The target is a phosphopantetheine-binding protein from Actinomycetes, or possibly one domain of it. The site is mostly helical, mixing hydrophobic side chains with charged ones, and the binder is a nanobody.

Target sequence: MLKITEVRAAVVAEIEALLLEEDEDTAQVRGTARLHDIGLNSLMLARLIVQLEGVVGGDPFVAGLAEIADVRTVDDLVAAYERVAGALGVPVGSPS

Starting nanobody: QVQLQESGGGTVQPGGSLKLSCSAAPEPGSSIAAMGWFRQAPGQEREFVAGIIFRYGFTYYADSVKGRFTISRDNAMNAVYLQMNSVKAEDTAVYYCAALVVYRRGGRTTGLDYWGQGTQVTVSS

Predicted starting complex, target first:
């Protein structure tokens, strides 16, 4: 569904949408930013995961490709979903 | 349509303990993805306290309550508990239970937030 090269943009866009909905500053959502520092609580994280599962086509934590307890930054979240995009047969550089 | 039933609020002395409970009855064809607790003191914005993501058993706490509060769930029910220990005056607030409920219709997934009516916690000496 989503190409691996599109995953970062999708993750950042979904985070920004959640922060805007909560009237939080969308001060640049950077890869090194810690999720809790940019205002994501666990219910927002749960909503983000539900939304990203629909966009990417899988859940990396159920698939055992990443551990949710190890996800601390935006980069960590992006990497988890890049793994699920790759594992679902969406090879790097090959859309088919 | 999803109703959240809160209980356990009351008055407690500083340094004391209190346990809040919240249960949910989701509709057929829906499931609860996460539940949590928020609080609002007079003149303050509602703030997150603690939450749990059901699929992973992952818990998360506001910095102000870490080490003092514990969220847990009943494995057999859609219920969560907030164990409040070492309470402080600043913990005085109305505590709201919240749930993220997921609906799946025609291959589409939708999440909706539901809120309880709130239960008062008062920390007074």
């Amino acid at each position: 569904m989503l190409k691996i090269t599109e995953v970062r943009a999708a993750v950042v866009a979904e985070i920004e949408a959640l922060l805007l909905e909560e009237d939080e500053d969308t001060a640049q959502v950077r890869g090194t930013a810690r999720l809790h520092d940019i205002g994501l609580n666990s219910l927002m994280l749960a909503r983000l995961i539900v939304q990203l599962e629909g966009v990417v086509g899988g859940d990396p934590f159920v698939a055992g490709l990443a551990e949710i307890a190890d996800v601390r930054t935006v980069d960590d979240l992006v990497a988890a979903y890049e793994r699920v995009a790759g594992a679902l047969g969406v090879p790097v550089g090959s859309p088919s | 349509q999803v109703q959240l039933q809160e209980s356990g609020g009351g008055t407690v002395q500083p340094g004391g303990s209190l346990k809040l409970s919240c249960s949910a009855a989701p509709e057929p064809g829906s499931s609860i993805a996460a539940m949590g607790w928020f609080r609002q003191a007079p003149g303050q914005e509602r703030e997150f306290v603690a939450g749990i993501i059901f699929r992973y058993g992952f818990t998360y706490y506001a910095d102000s309550v870490k080490g003092r509060f514990t969220i847990s769930r009943d494995n057999a029910m859609n219920a969560v508990y907030l164990q409040m220990n070492s309470v402080k005056a600043e913990d005085t607030a109305v505590y709201y239970c919240a749930a993220l409920v997921v609906y799946r219709r025609g291959g589409r997934t939708t999440g909706l937030d539901y809120w309880g009516q709130g239960t008062q916690v008062t920390v007074s000496s």

Every structure and outcome here is a computed prediction, with no assay behind it. Numbering runs sequentially along each chain rather than following an antibody scheme.

At the start, the nanobody's CDR2 covers the target from L45 to A69, CDR3 meets target A46 and R47, and CDR1 and the framework sit near target N41 and L43. Each round makes swaps in the baseline, the best nanobody so far.

## Round 1: Y56, F58, L100, G111

Problem: What follows from Y to S at position 56, F to M at 58, L to I at 100 and G to F at 111?

Solution: Predicted binding is far weaker, with no reliable pose. In the baseline, Y56 lies against target I49, F61 and I68 and hydrogen-bonds to D59, while F58 covers target I68 and A69. Losing both rings is a plausible cause, though no swap is isolated.

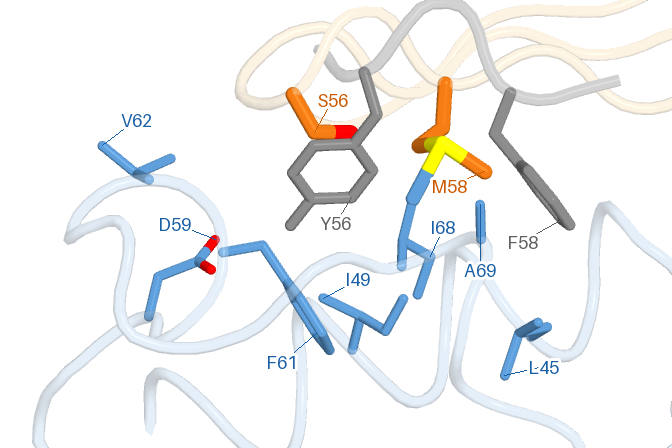
Y to S at 56 and F to M at 58 near target I49, D59 and I68, with old side chains gray, new ones orange and target residues blue. Only one of the repeated predictions is pictured each time, with dashes for its possible hydrogen bonds; the text follows the consensus of the predictions, so the two can differ.

## Round 2: Y56, L100, G111, L112

Problem: How about Y to L at position 56, L to M at 100, G to R at 111 and L to F at 112?

Solution: The design scores far below the baseline and cannot be placed reliably. Leucine cannot make Y56's hydrogen bond. Arginine at 111, where the backbone bonded to target R47, may also bring like charges together.

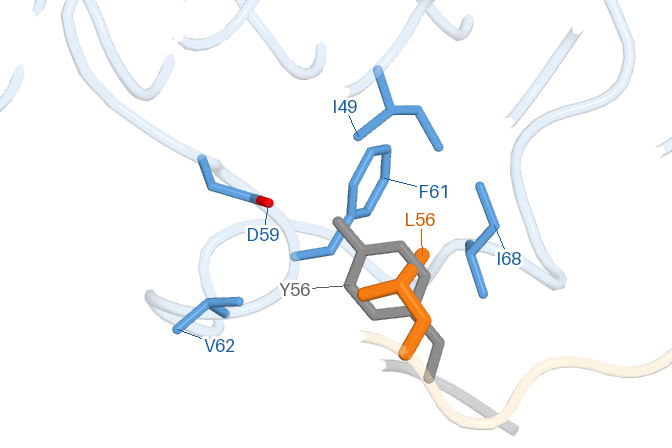
Y to L at 56 beside target I49, D59 and F61.

## Round 3: G36, F58, G111

Problem: What comes of G to K at position 36, F to Q at 58 and G to N at 111?

Solution: A large predicted loss, with no dependable pose. G36 grazed target L43, so lysine may lack room there, and polar glutamine seems a poor substitute for F58 against target I68.

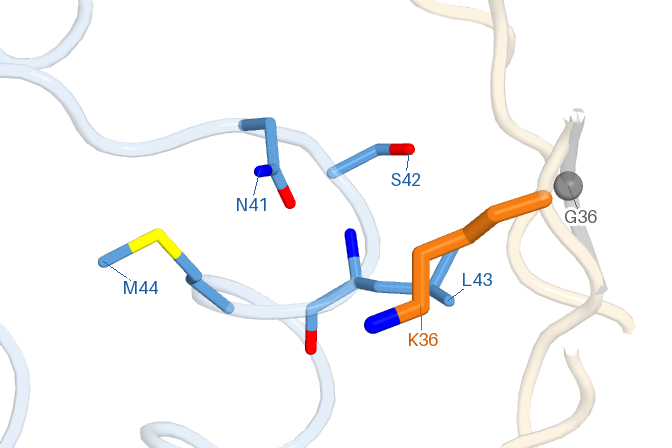
G to K at 36, laid onto the earlier pose near target S42 and L43.

## Round 4: F54

Problem: Does F to W at position 54 matter?

Solution: It scores about level with the baseline and is not kept. Although position 54 lies in CDR2, neither ring makes lasting contact with the target.

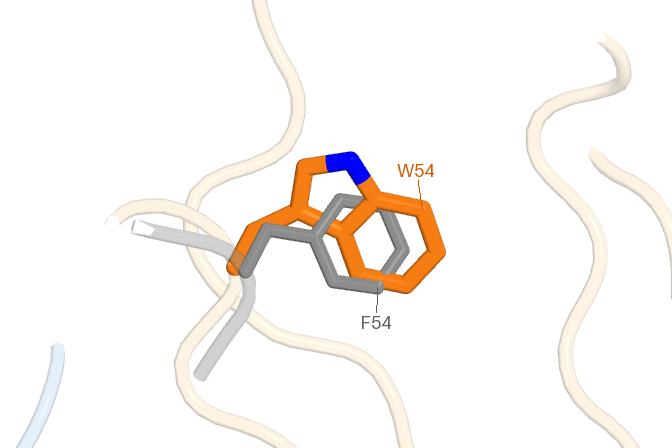
F to W at 54, with no target residue close enough to draw.

## Round 5: L112

Problem: What does L to I at position 112 do?

Solution: Predicted binding is stronger, and this becomes the baseline. Both side chains only brush target R47, so the contacts do not explain the gain.

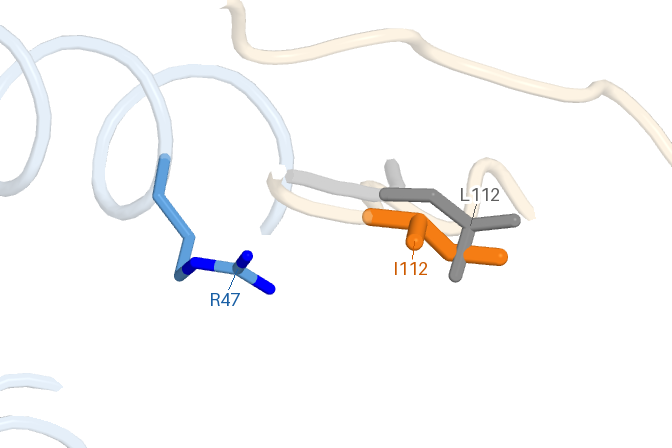
L to I at 112 beside target R47.

## Round 6: I112

Problem: And I to Y at position 112?

Solution: This swap alone brings a large predicted loss and leaves the pose uncertain. Isoleucine hardly reaches target R47, so little direct contact is at stake. Perhaps the bulky ring crowds the interface or disturbs CDR3.

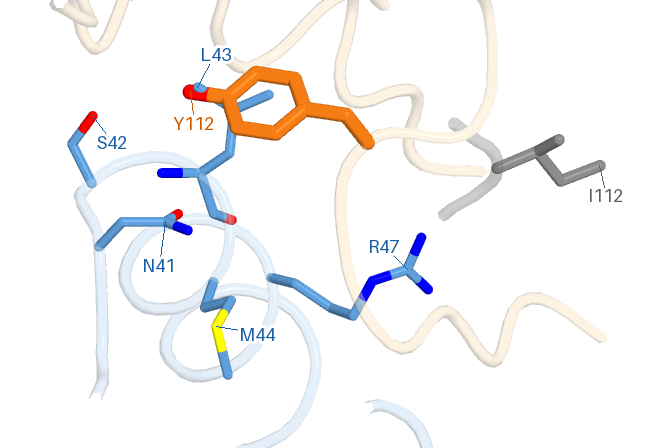
I to Y at 112, laid onto the earlier pose near target L43 and R47.

## Round 7: G57, R108, G111

Problem: What about G to N at position 57, R to G at 108 and G to E at 111?

Solution: The design scores far above the baseline and replaces it. E111 keeps the backbone hydrogen bond to target R47 and adds a side chain resting against R47 and V50. Positions 57 and 108 make no lasting contact before or after. The added packing may explain the gain, but the swaps are not separated.

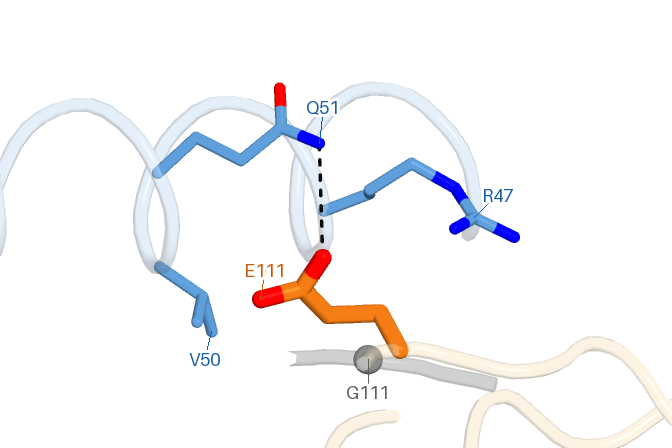
G to E at 111 beside target R47, V50 and Q51.

## Round 8: A34, R55, F58

Problem: How do A to G at position 34, R to W at 55 and F to R at 58 fare?

Solution: Predicted binding is much weaker, and the pose shifts. R55 formed salt bridges with target E53 and D59, whereas tryptophan rests on V50. Position 58 keeps target A69 but loses I68, and position 34 now only skims target L43. The nanobody's I53 and Y56 also lose their packing against target L45 and D59, respectively.

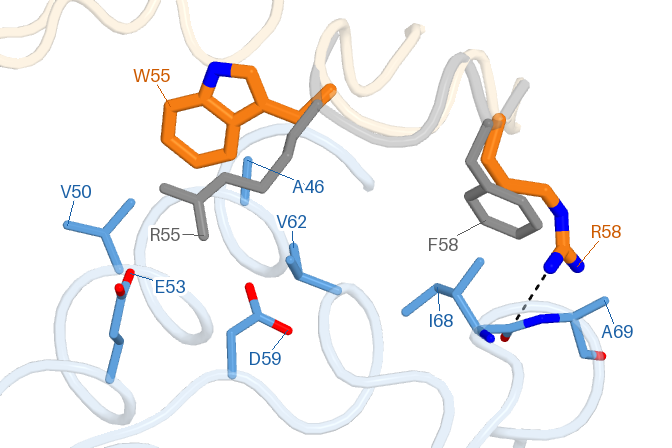
R to W at 55 and F to R at 58 near target V50, E53, D59 and I68.

## Round 9: G51, R55, A99, I112

Problem: What happens with G to T at position 51, R to E at 55, A to F at 99 and I to V at 112?

Solution: The design falls far below the baseline, without a credible pose. Glutamate at 55 would face the acidic target E53 and D59, likely turning attraction into repulsion. The other positions made only glancing contacts, though their swaps may contribute.

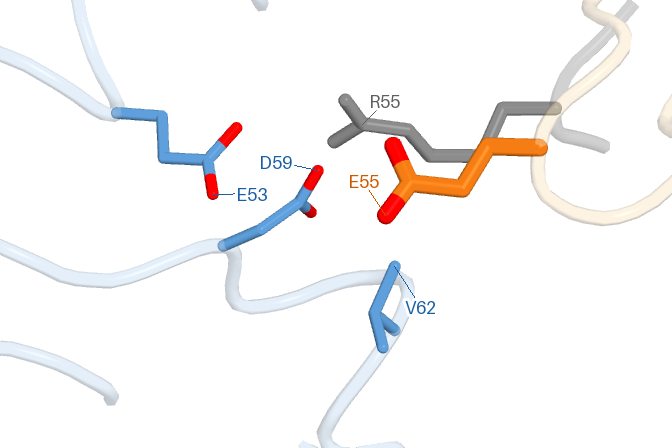
R to E at 55 beside target E53, D59 and V62.

## Round 10: Y56, L100, V102

Problem: What is the effect of Y to K at position 56, L to Y at 100 and V to A at 102?

Solution: The predicted loss is large, and no pose is trustworthy. Y56's ring is gone, tyrosine may be too big for L100's spot against target A46 and R47, and alanine offers less than V102 did to target V50.

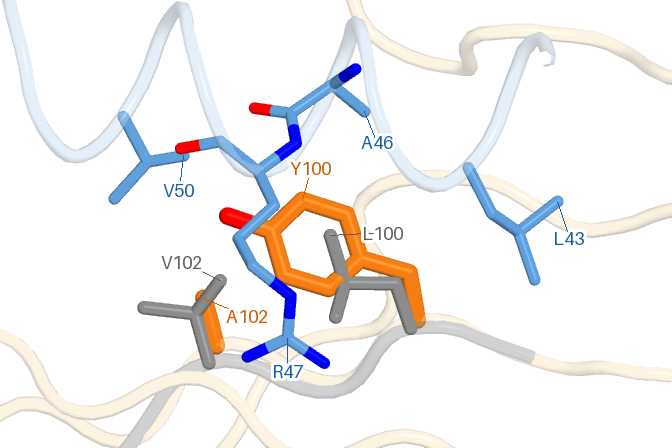
L to Y at 100 and V to A at 102, laid onto the earlier pose near target A46, R47 and V50.

## Round 11: I53, I112, D113

Problem: Where do I to K at position 53, I to F at 112 and D to Y at 113 lead?

Solution: To far weaker predicted binding and an unresolved pose. Lysine puts a charge where I53 met the nonpolar target L45 and A46, and tyrosine cannot form D113's salt bridge with target R47. Either could hurt, as could a ring at 112.

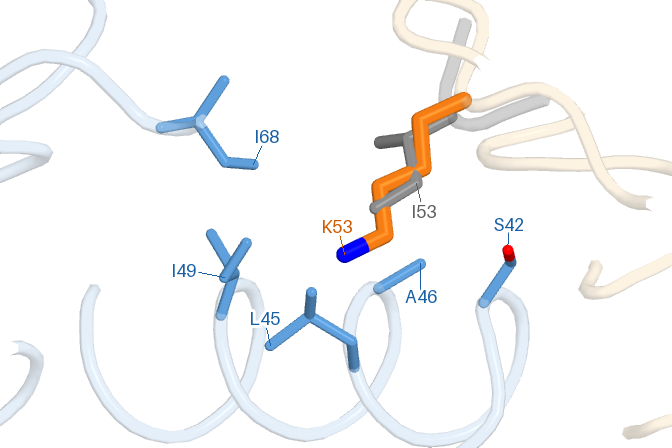
I to K at 53, laid onto the earlier pose near target L45 and A46.

## Round 12: F54, V101, G108, E111

Problem: What results from F to W at position 54, V to R at 101, G to I at 108 and E to M at 111?

Solution: A predicted gain, and all four swaps carry forward. M111 gives up the backbone bond to target R47 but lies along R47, V50 and Q51, which may suit its long, flexible side chain. The other swapped positions stay out of lasting contact. Elsewhere, the nanobody's Y60 trades a hydrogen bond to target H36 for one to the L40 backbone, and its D63 settles against H36. No single swap can take the credit.

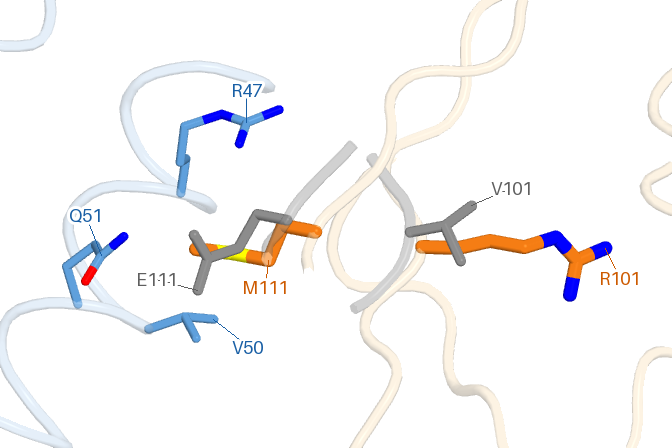
E to M at 111 and V to R at 101, with target R47, V50 and Q51.

## Round 13: A34, I53, A98, M111

Problem: What about A to N at position 34, I to Y at 53, A to N at 98 and M to D at 111?

Solution: Predicted binding is far weaker, with no convincing placement. Both alanines sat by target L43. Tyrosine may overfill I53's space at target L45 and A46, and aspartate is probably too short to cover what M111 did.

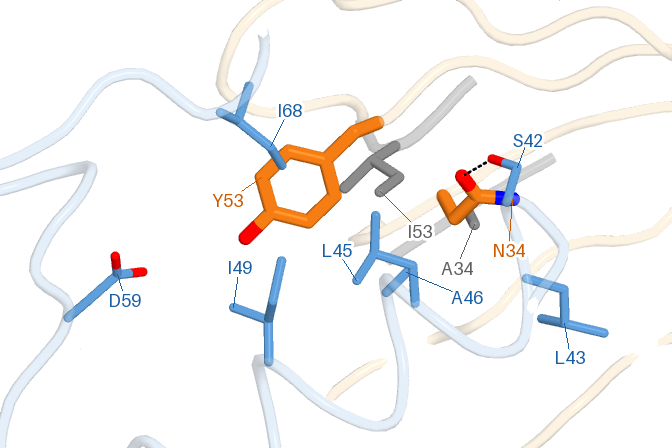
I to Y at 53 and A to N at 34 near target L43, L45 and A46.

## Round 14: A33, I53, M111, D113

Problem: How do A to P at position 33, I to L at 53, M to L at 111 and D to E at 113 compare?

Solution: They score far below the baseline. P33 reaches target V50, L53 adds target S42 and I68, and E113 keeps the salt bridge, while L111 loses target Q51. Farther off, the nanobody's Y60 lets go of target L40 and N41, and its D63 leaves H36. Those losses may outweigh the added packing.

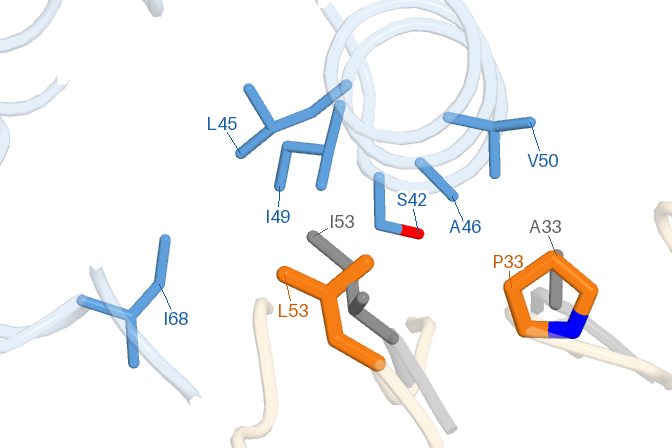
I to L at 53 and A to P at 33 near target L45, A46, V50 and I68.

## Round 15: I52, F58, R104

Problem: What comes of I to D at position 52, F to V at 58 and R to K at 104?

Solution: A predicted loss. The smaller V58 keeps target I68 but misses A69. Position 52 still grazes target S42, and K104 drops arginine's faint contact with target V50 and E53. The nanobody's I53 gains target S42, but Y60 and D63 lose the same contacts as in round 14.

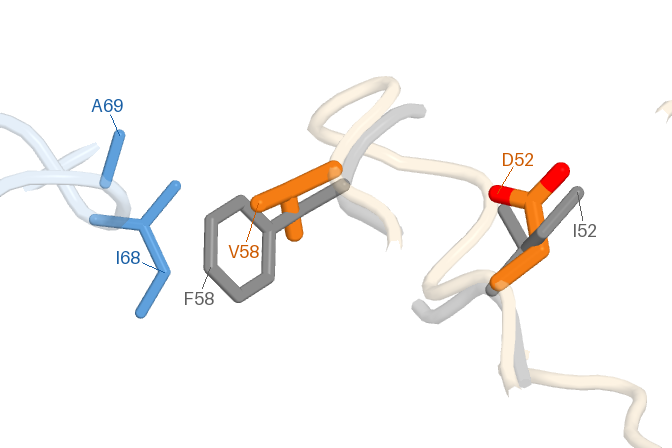
F to V at 58 and I to D at 52, with target I68 and A69.

## Round 16: G29, A34, N57, M111

Problem: What follows from G to A at position 29, A to D at 34, N to E at 57 and M to L at 111?

Solution: Predicted binding is essentially unchanged, so the baseline stays. D34 keeps target L43, reaches A46 and hydrogen-bonds to S42. This may offset L111 losing target Q51 and D63 losing target H36. Positions 29 and 57 remain outside the interface.

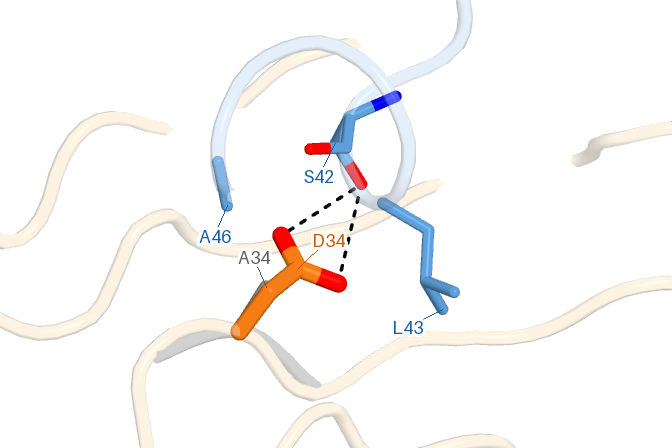
A to D at 34 beside target S42, L43 and A46.

## Round 17: G51, R55, D113

Problem: What happens with G to S at position 51, R to L at 55 and D to N at 113?

Solution: The design scores far below the baseline. L55 keeps target V62 but loses the salt bridges to E53 and D59, and N113 holds target R47 by a hydrogen bond instead of a charge pair. Y60 and D63 slip as in round 14. A new hydrogen bond from S51 to target S42 apparently cannot compensate.

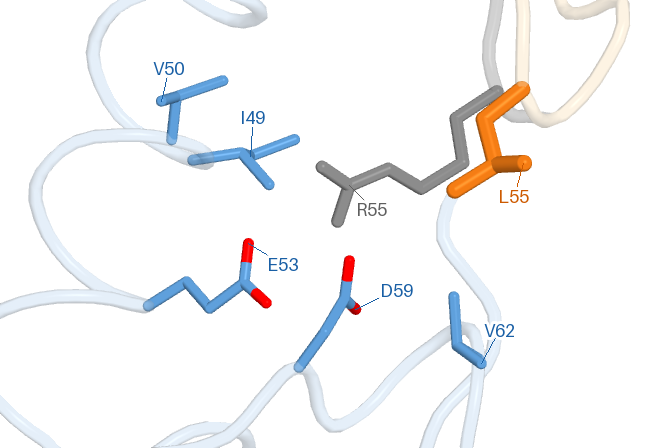
R to L at 55 near target E53, D59 and V62.

## What this target wants

The best design comes from round 12 and scores far above the start, with a confidently predicted interface. It differs from the start by W54, N57, R101, I108, M111 and I112.

Final nanobody: QVQLQESGGGTVQPGGSLKLSCSAAPEPGSSIAAMGWFRQAPGQEREFVAGIIWRYNFTYYADSVKGRFTISRDNAMNAVYLQMNSVKAEDTAVYYCAALRVYRRGGITTMIDYWGQGTQVTVSS

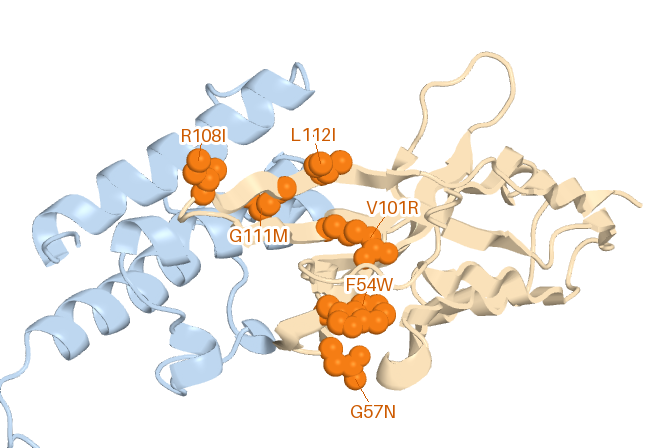
The final complex, with the target pale blue, the nanobody pale orange and side chains that differ from the start as orange spheres.

Most swaps came in groups, so these preferences are largely inferred. The predictions favor opposite charges across the interface: R55 facing target E53 and D59, and D113 facing target R47. They favor aromatic Y56 and F58 over the target's hydrophobic patch around I68, with aliphatic I53 and L100 on either side of target A46. Position 111 seems best with a longer side chain, such as M or E, reaching target R47 and V50. At the other edge, they favor keeping the nanobody's Y60 against target H36, L40 and N41, with its F38 and F48 nearby.

The predictions argue against removing those charges or rings, putting charge or bulk at 53, or enlarging 100. The clearest single-swap lesson is at 112, where isoleucine is favored and tyrosine is best avoided, even though the position hardly contacts the target.